The target, a DNA-binding protein from Gammaproteobacteria: MKINSSDWHPADIIAALKKKGTTLANLSRQSGLSSSTLSNALARPWTKGEFIIAQALDVEPYEIWPSRYIDSITNEPIKRVLRLTSTTKKKKKRKSTSKRKKINKE

The starting binder, a nanobody: QVQLQESGGGLVEAGGSLRLSCLGSGLTDRIRRMGWFRQAPGKEREFVASINSLVGTTNYADSVKGRFTISRDNAKNTVYLQMSSLKPEDTAVYYCAGYLFFEGYVWGQGTQVTVSS

The site covered helical target residues, including Phe51, Gln55 and Ala56, an acidic loop running from Asp58 to Glu60, and another loop around Lys79. The nanobody approached with all three of its CDR loops. Residues are numbered sequentially along each chain, not by an antibody scheme. All structures and binding effects here were computed, and none was measured.

Round 1 paired R32P in CDR1 with L54I in CDR2. The binder's Arg32 had lain along target Gln55, Asp58 and Val59, hydrogen bonding to Gln55 and Val59, while its Leu54 touched target Leu27, Gln30, Ile52 and Gln55. The predicted effect was negative. No reliable pose emerged, and either proline's rigidity or isoleucine's branching could have been responsible.

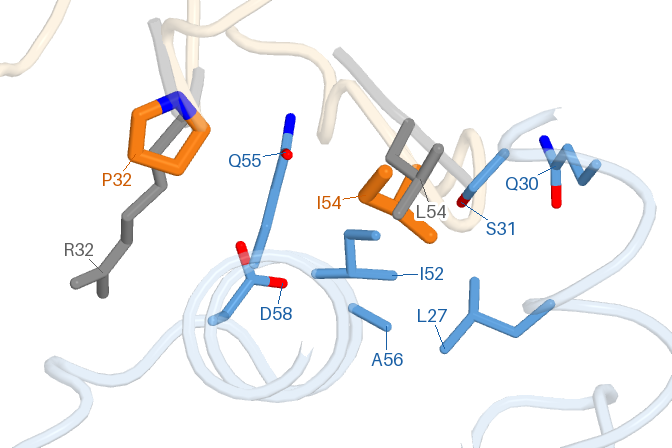
R32P and L54I near target Gln30, Gln55 and Asp58, with old side chains gray, new ones orange and target residues blue. Only one of the repeated predictions is pictured each time, with dashes for its possible hydrogen bonds; only those that persist from model to model count as bonds in the text.

Round 2 tried F101R in CDR3, where the phenylalanine rested against target Phe51, Ala54, Gln55, Glu60 and Pro61. The variant was predicted to bind more weakly. Its placement was uncertain, but a flexible, charged chain probably suited this largely nonpolar patch less than a ring did.

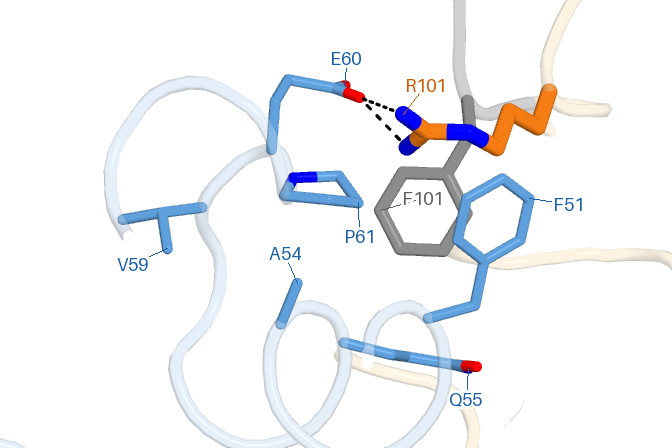
F101R among target Phe51, Ala54, Glu60 and Pro61.

Round 3 put an acid against that patch with F101D. Predicted binding was reduced. The model could not settle on a pose; aspartate likely covered too little surface and brought negative charge near target Glu60.

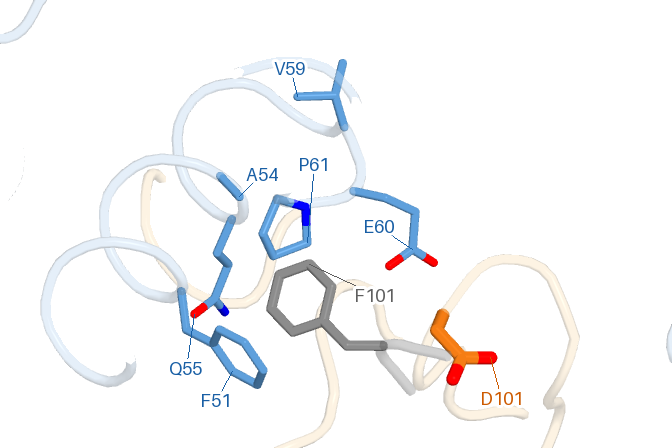
F101D beside target Phe51, Glu60 and Pro61.

In round 4, R32L replaced the arginine lying along target Gln55, Asp58 and Val59. It underperformed in silico. There was no dependable structure to inspect, though a greasy side chain may have been ill suited to such polar surroundings.

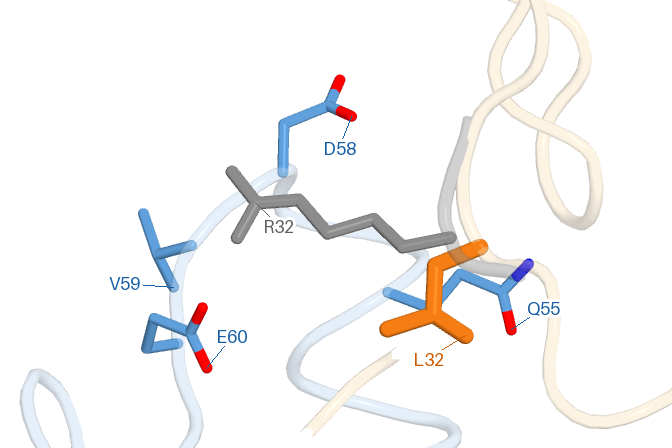
R32L near target Gln55, Asp58 and Val59.

Round 5, F101V, exchanged the ring against target Phe51 and Pro61 for a small hydrophobic group. This was a poorer predicted binder. It lacked a convincing pose, perhaps because valine was too short to span the patch.

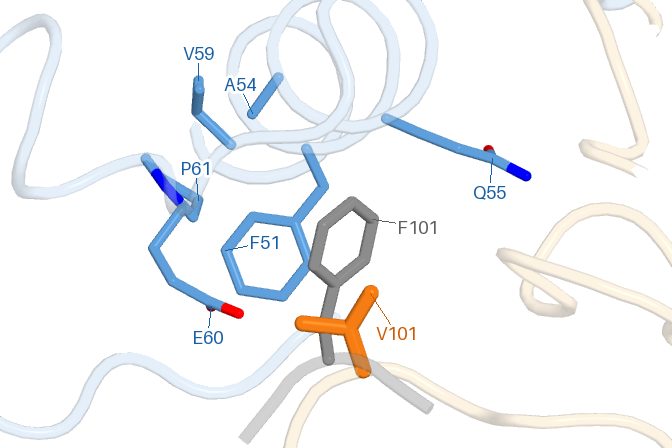
F101V facing target Phe51, Ala54 and Pro61.

Round 6 shortened the arginine beside target Gln55, Asp58 and Val59 with R32S. Predicted binding improved, and this became the running best. Serine kept the backbone hydrogen bond and packing with Gln55 but let go of the other two. As the pose shifted, binder Leu54, Tyr99 and Phe102 gained contact with target Ala56, Glu60 and Arg80, respectively, while binder Arg33 lost its salt bridge to Asp58. A small polar residue may have let the loops settle better.

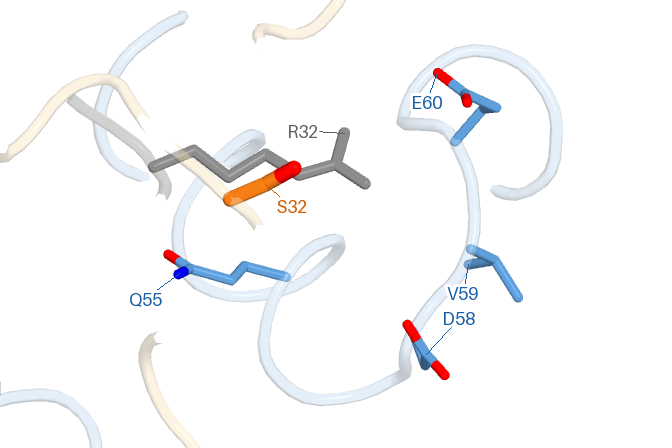
R32S beside target Gln55, Asp58 and Val59.

Round 7 made I31W, enlarging a CDR1 residue that now only grazed target Gln55. The variant was predicted to bind more weakly. Its backbone hydrogen bonded to Gln55 and the Arg33 salt bridge returned, but binder Phe102 left target Arg80. The large ring found no packing partner, and the contacts did not clearly explain the decline.

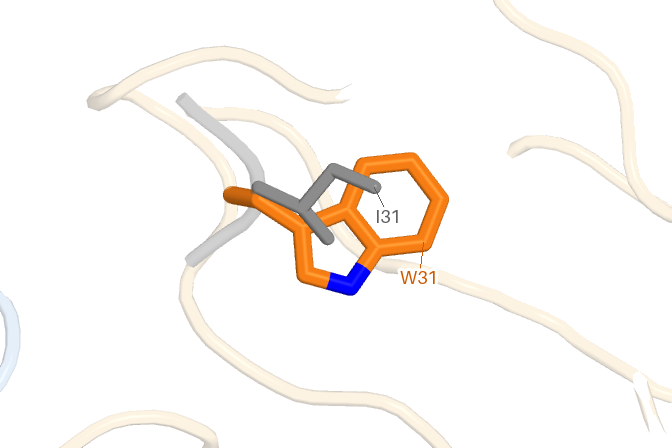
I31W, with no target residue near enough to draw.

Round 8 combined Y99F and F102M in CDR3. The binder's Tyr99 had hydrogen bonded to target Glu60, and its Phe102 had nestled among target Phe51, Pro61, Tyr62, Tyr69, Lys79 and Arg80. The predicted effect was strongly negative. No trustworthy pose remained, and losing the hydroxyl, the ring at 102, or both could have been the cause.

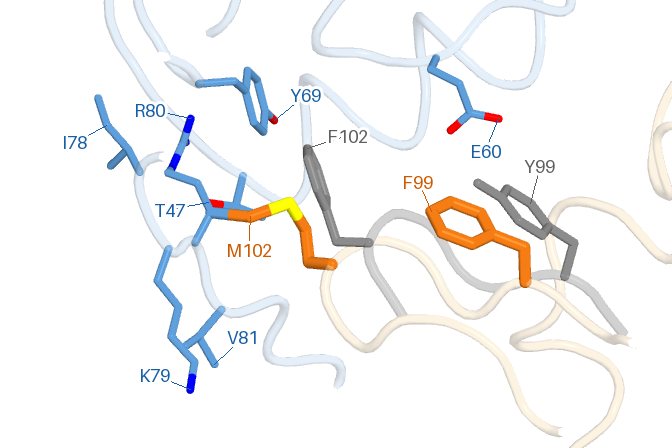
Y99F and F102M with target Glu60, Tyr69, Lys79 and Arg80.

Round 9 brought V55L, lengthening a CDR2 side chain that touched target Ala56. It outperformed the running best in silico and took its place. In a shifted pose, leucine held on to Ala56 and also reached target Thr22, suggesting that the extra length covered surface valine had missed.

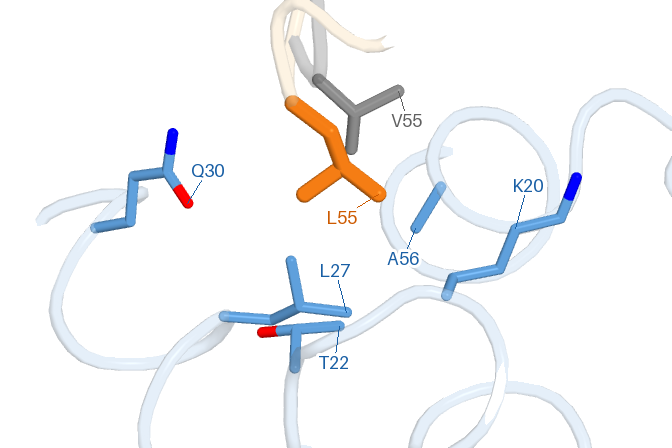
V55L near target Thr22 and Ala56.

Round 10 tested F101L, swapping the ring on target Phe51, Ala54 and Pro61 for a sizeable aliphatic chain. Predicted binding was sharply reduced. The complex could not be placed with confidence, which suggested that the patch needed a broad, flat shape as well as hydrophobicity.

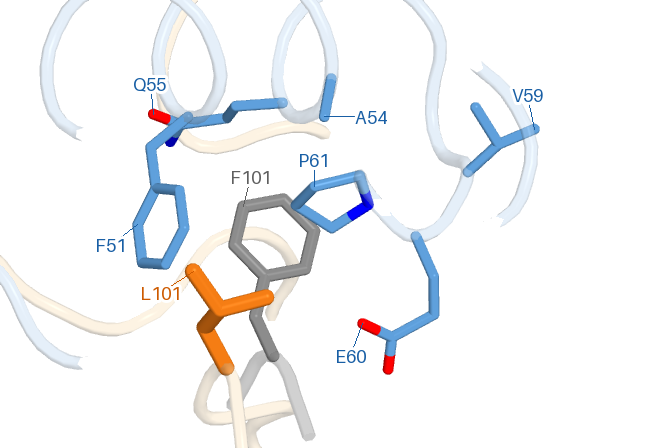
F101L against target Phe51, Ala54 and Pro61.

Round 11 joined S53D, at a CDR2 serine just brushing target Gln55, with F101Y on the Phe51 patch. The pair made a much poorer predicted binder. With no firm pose, an awkward hydroxyl could not be distinguished from an unwelcome acid near an already acidic loop.

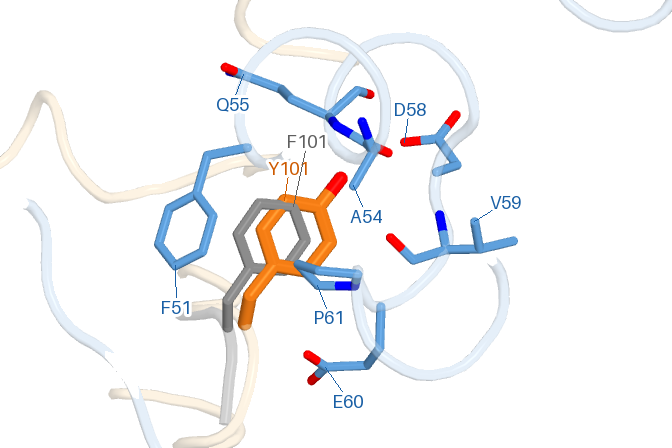
F101Y among target Phe51, Gln55, Glu60 and Pro61.

Round 12 coupled F101L, again on the Phe51 patch, with E103R, at a binder glutamate that formed a salt bridge with target Lys79. The variant underperformed badly in silico. It gave no reliable pose. Arginine might have repelled Lys79, but F101L alone had already caused a large predicted loss.

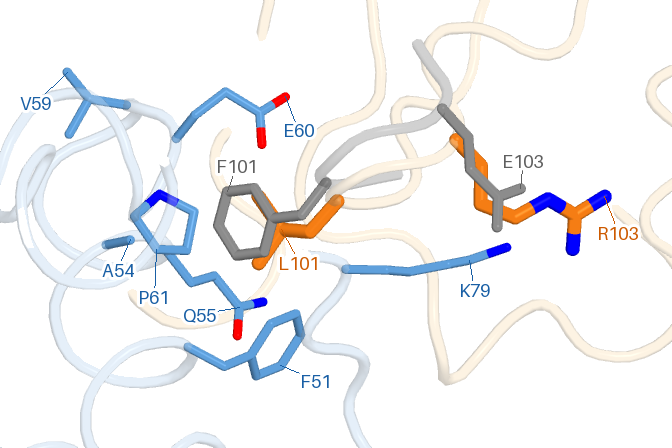
F101L and E103R with target Phe51, Pro61 and Lys79.

Round 13 altered only the serine at the edge of target Gln55, with S53L. The design was predicted to bind far more weakly. The pose was unresolved, though leucine would plausibly have crowded the glutamine without offering a side-chain hydrogen bond.

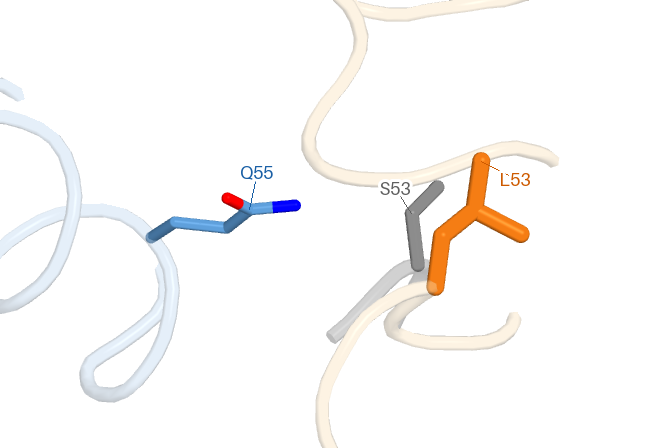
S53L next to target Gln55.

In round 14, L55T replaced the leucine spanning target Thr22 and Ala56. The predicted effect was negative. Threonine touched only Ala56, as valine had, and binder Phe102 lost a backbone hydrogen bond to target Glu60 as the pose moved. Reach again seemed to matter.

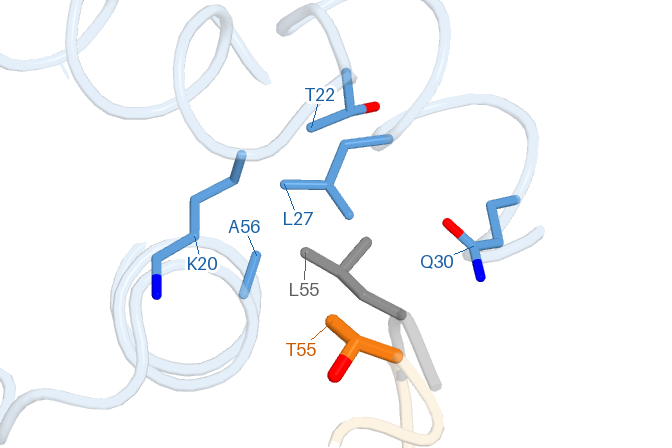
L55T near target Thr22 and Ala56.

Round 15 introduced S53R and T57D, at CDR2 positions in only marginal contact with target Gln55 and Asp58, respectively. The variant was predicted to bind more tightly and became the running best. Arg53 hydrogen bonded to Gln55, and Asp57 formed a salt bridge with target Lys20, despite sitting near the like-charged Asp58. The pose shifted: binder Asp29 took up a backbone hydrogen bond to Gln55 as Ser32 lost one, binder Arg30 met target Leu82, and binder Leu54 stopped packing against target Leu27 and Gln30. The new polar links probably helped, but neither change was tested alone.

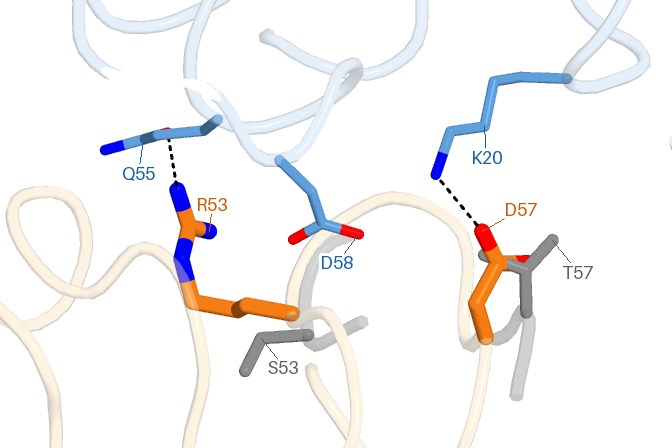
S53R and T57D with target Lys20, Gln55 and Asp58.

Round 16 tried L54Y, where the leucine sat against target Ile52, Gln55 and Ala56 and its backbone hydrogen bonded to target Gln30. Predicted binding was greatly reduced. No credible pose was found, possibly because tyrosine was too bulky for the space.

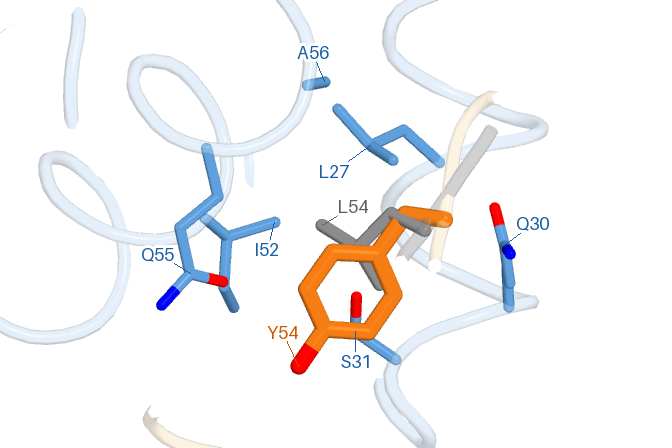
L54Y among target Gln30, Ile52, Gln55 and Ala56.

Round 17 revisited F101R in the updated binder, whose ring still covered target Phe51, Ala54 and Pro61. The predicted effect was strongly negative. The pose was again uncertain, and any attraction to target Glu60 apparently could not replace the ring's packing.

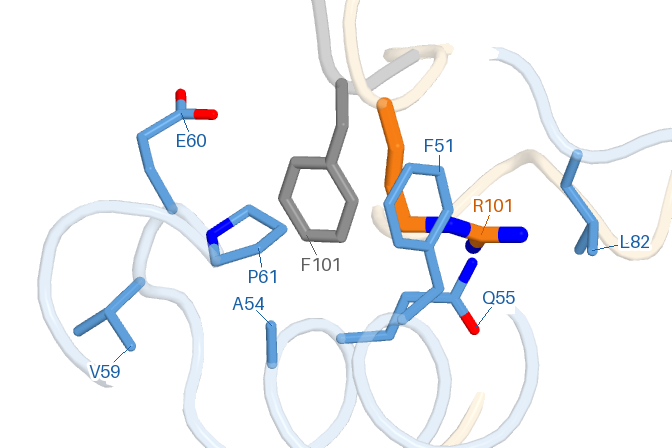
F101R beside target Phe51, Glu60 and Pro61.

Round 18 combined L27D and N52K. The binder's Leu27 had only skimmed target Leu84, whereas its Asn52 had hydrogen bonded to target Asp58 and the backbone of Gln55. This was a far poorer predicted binder. Asp27 made no lasting contact, Lys52 merely grazed the site, and CDR1 lost links to target Gln55, Asp58 and Leu82. Losing asparagine's hydrogen bonds was a plausible cause, though it was not isolated.

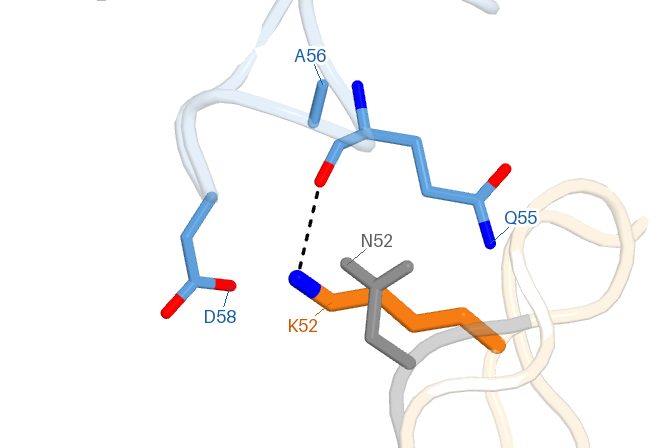
N52K near target Gln55, Ala56 and Asp58.

Round 19 made R53Y and Y99V, replacing residues that hydrogen bonded to target Gln55 and Glu60, respectively. The pair underperformed by a wide margin in silico. Tyr53 hardly met Gln55, Val99 had no stable target contact, and the pose shifted. Either lost hydrogen bond could have contributed.

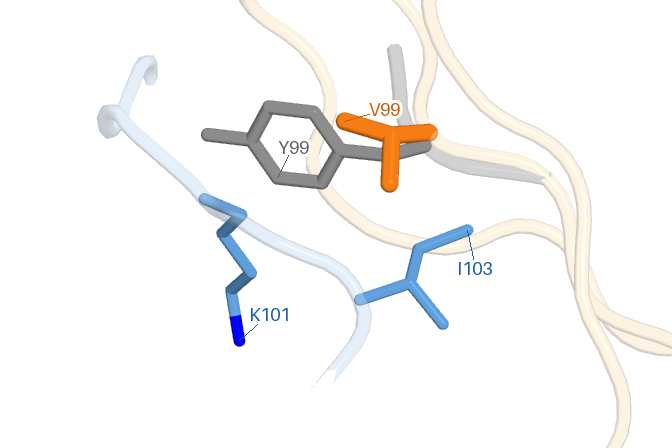
Y99V with target Lys101 and Ile103.

The best design overall came from round 15. It carried R32S, S53R, V55L and T57D, had a confidently modelled interface, and was predicted to bind far more tightly than the starting nanobody.

Its sequence: QVQLQESGGGLVEAGGSLRLSCLGSGLTDRISRMGWFRQAPGKEREFVASINRLLGDTNYADSVKGRFTISRDNAKNTVYLQMSSLKPEDTAVYYCAGYLFFEGYVWGQGTQVTVSS

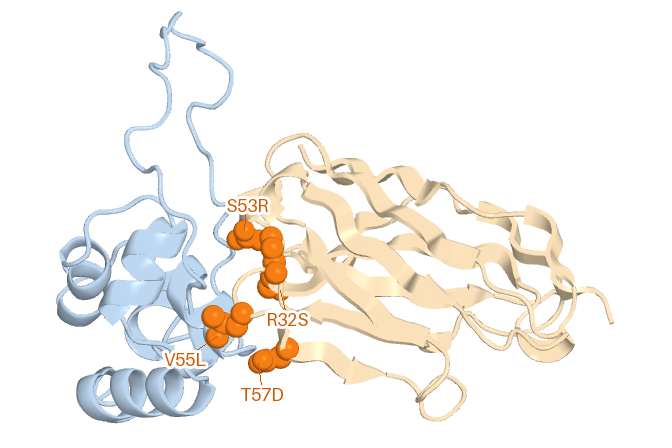
The final complex, with the target pale blue, the binder pale orange and the changed side chains as orange spheres.

For this target, the predictions favor phenylalanine at binder position 101, against target Phe51, Ala54 and Pro61; charged and aliphatic replacements all reduced predicted binding. They also favor keeping binder Phe102 among the target's aromatic residues, Tyr99 on target Glu60, and Asn52 on target Gln55 and Asp58, although these three were only changed alongside other residues.

Around that core, the modelled preferences are a small polar residue at binder position 32, leucine at 54, and a hydrophobic chain at 55 long enough to reach target Thr22. Arginine at 53 and aspartate at 57 are favored as a pair, engaging target Gln55 and Lys20. The predictions argue against leucine at 32 or 53, bulky rings at 31 or 54, a short side chain at 55, and above all giving up the ring at 101.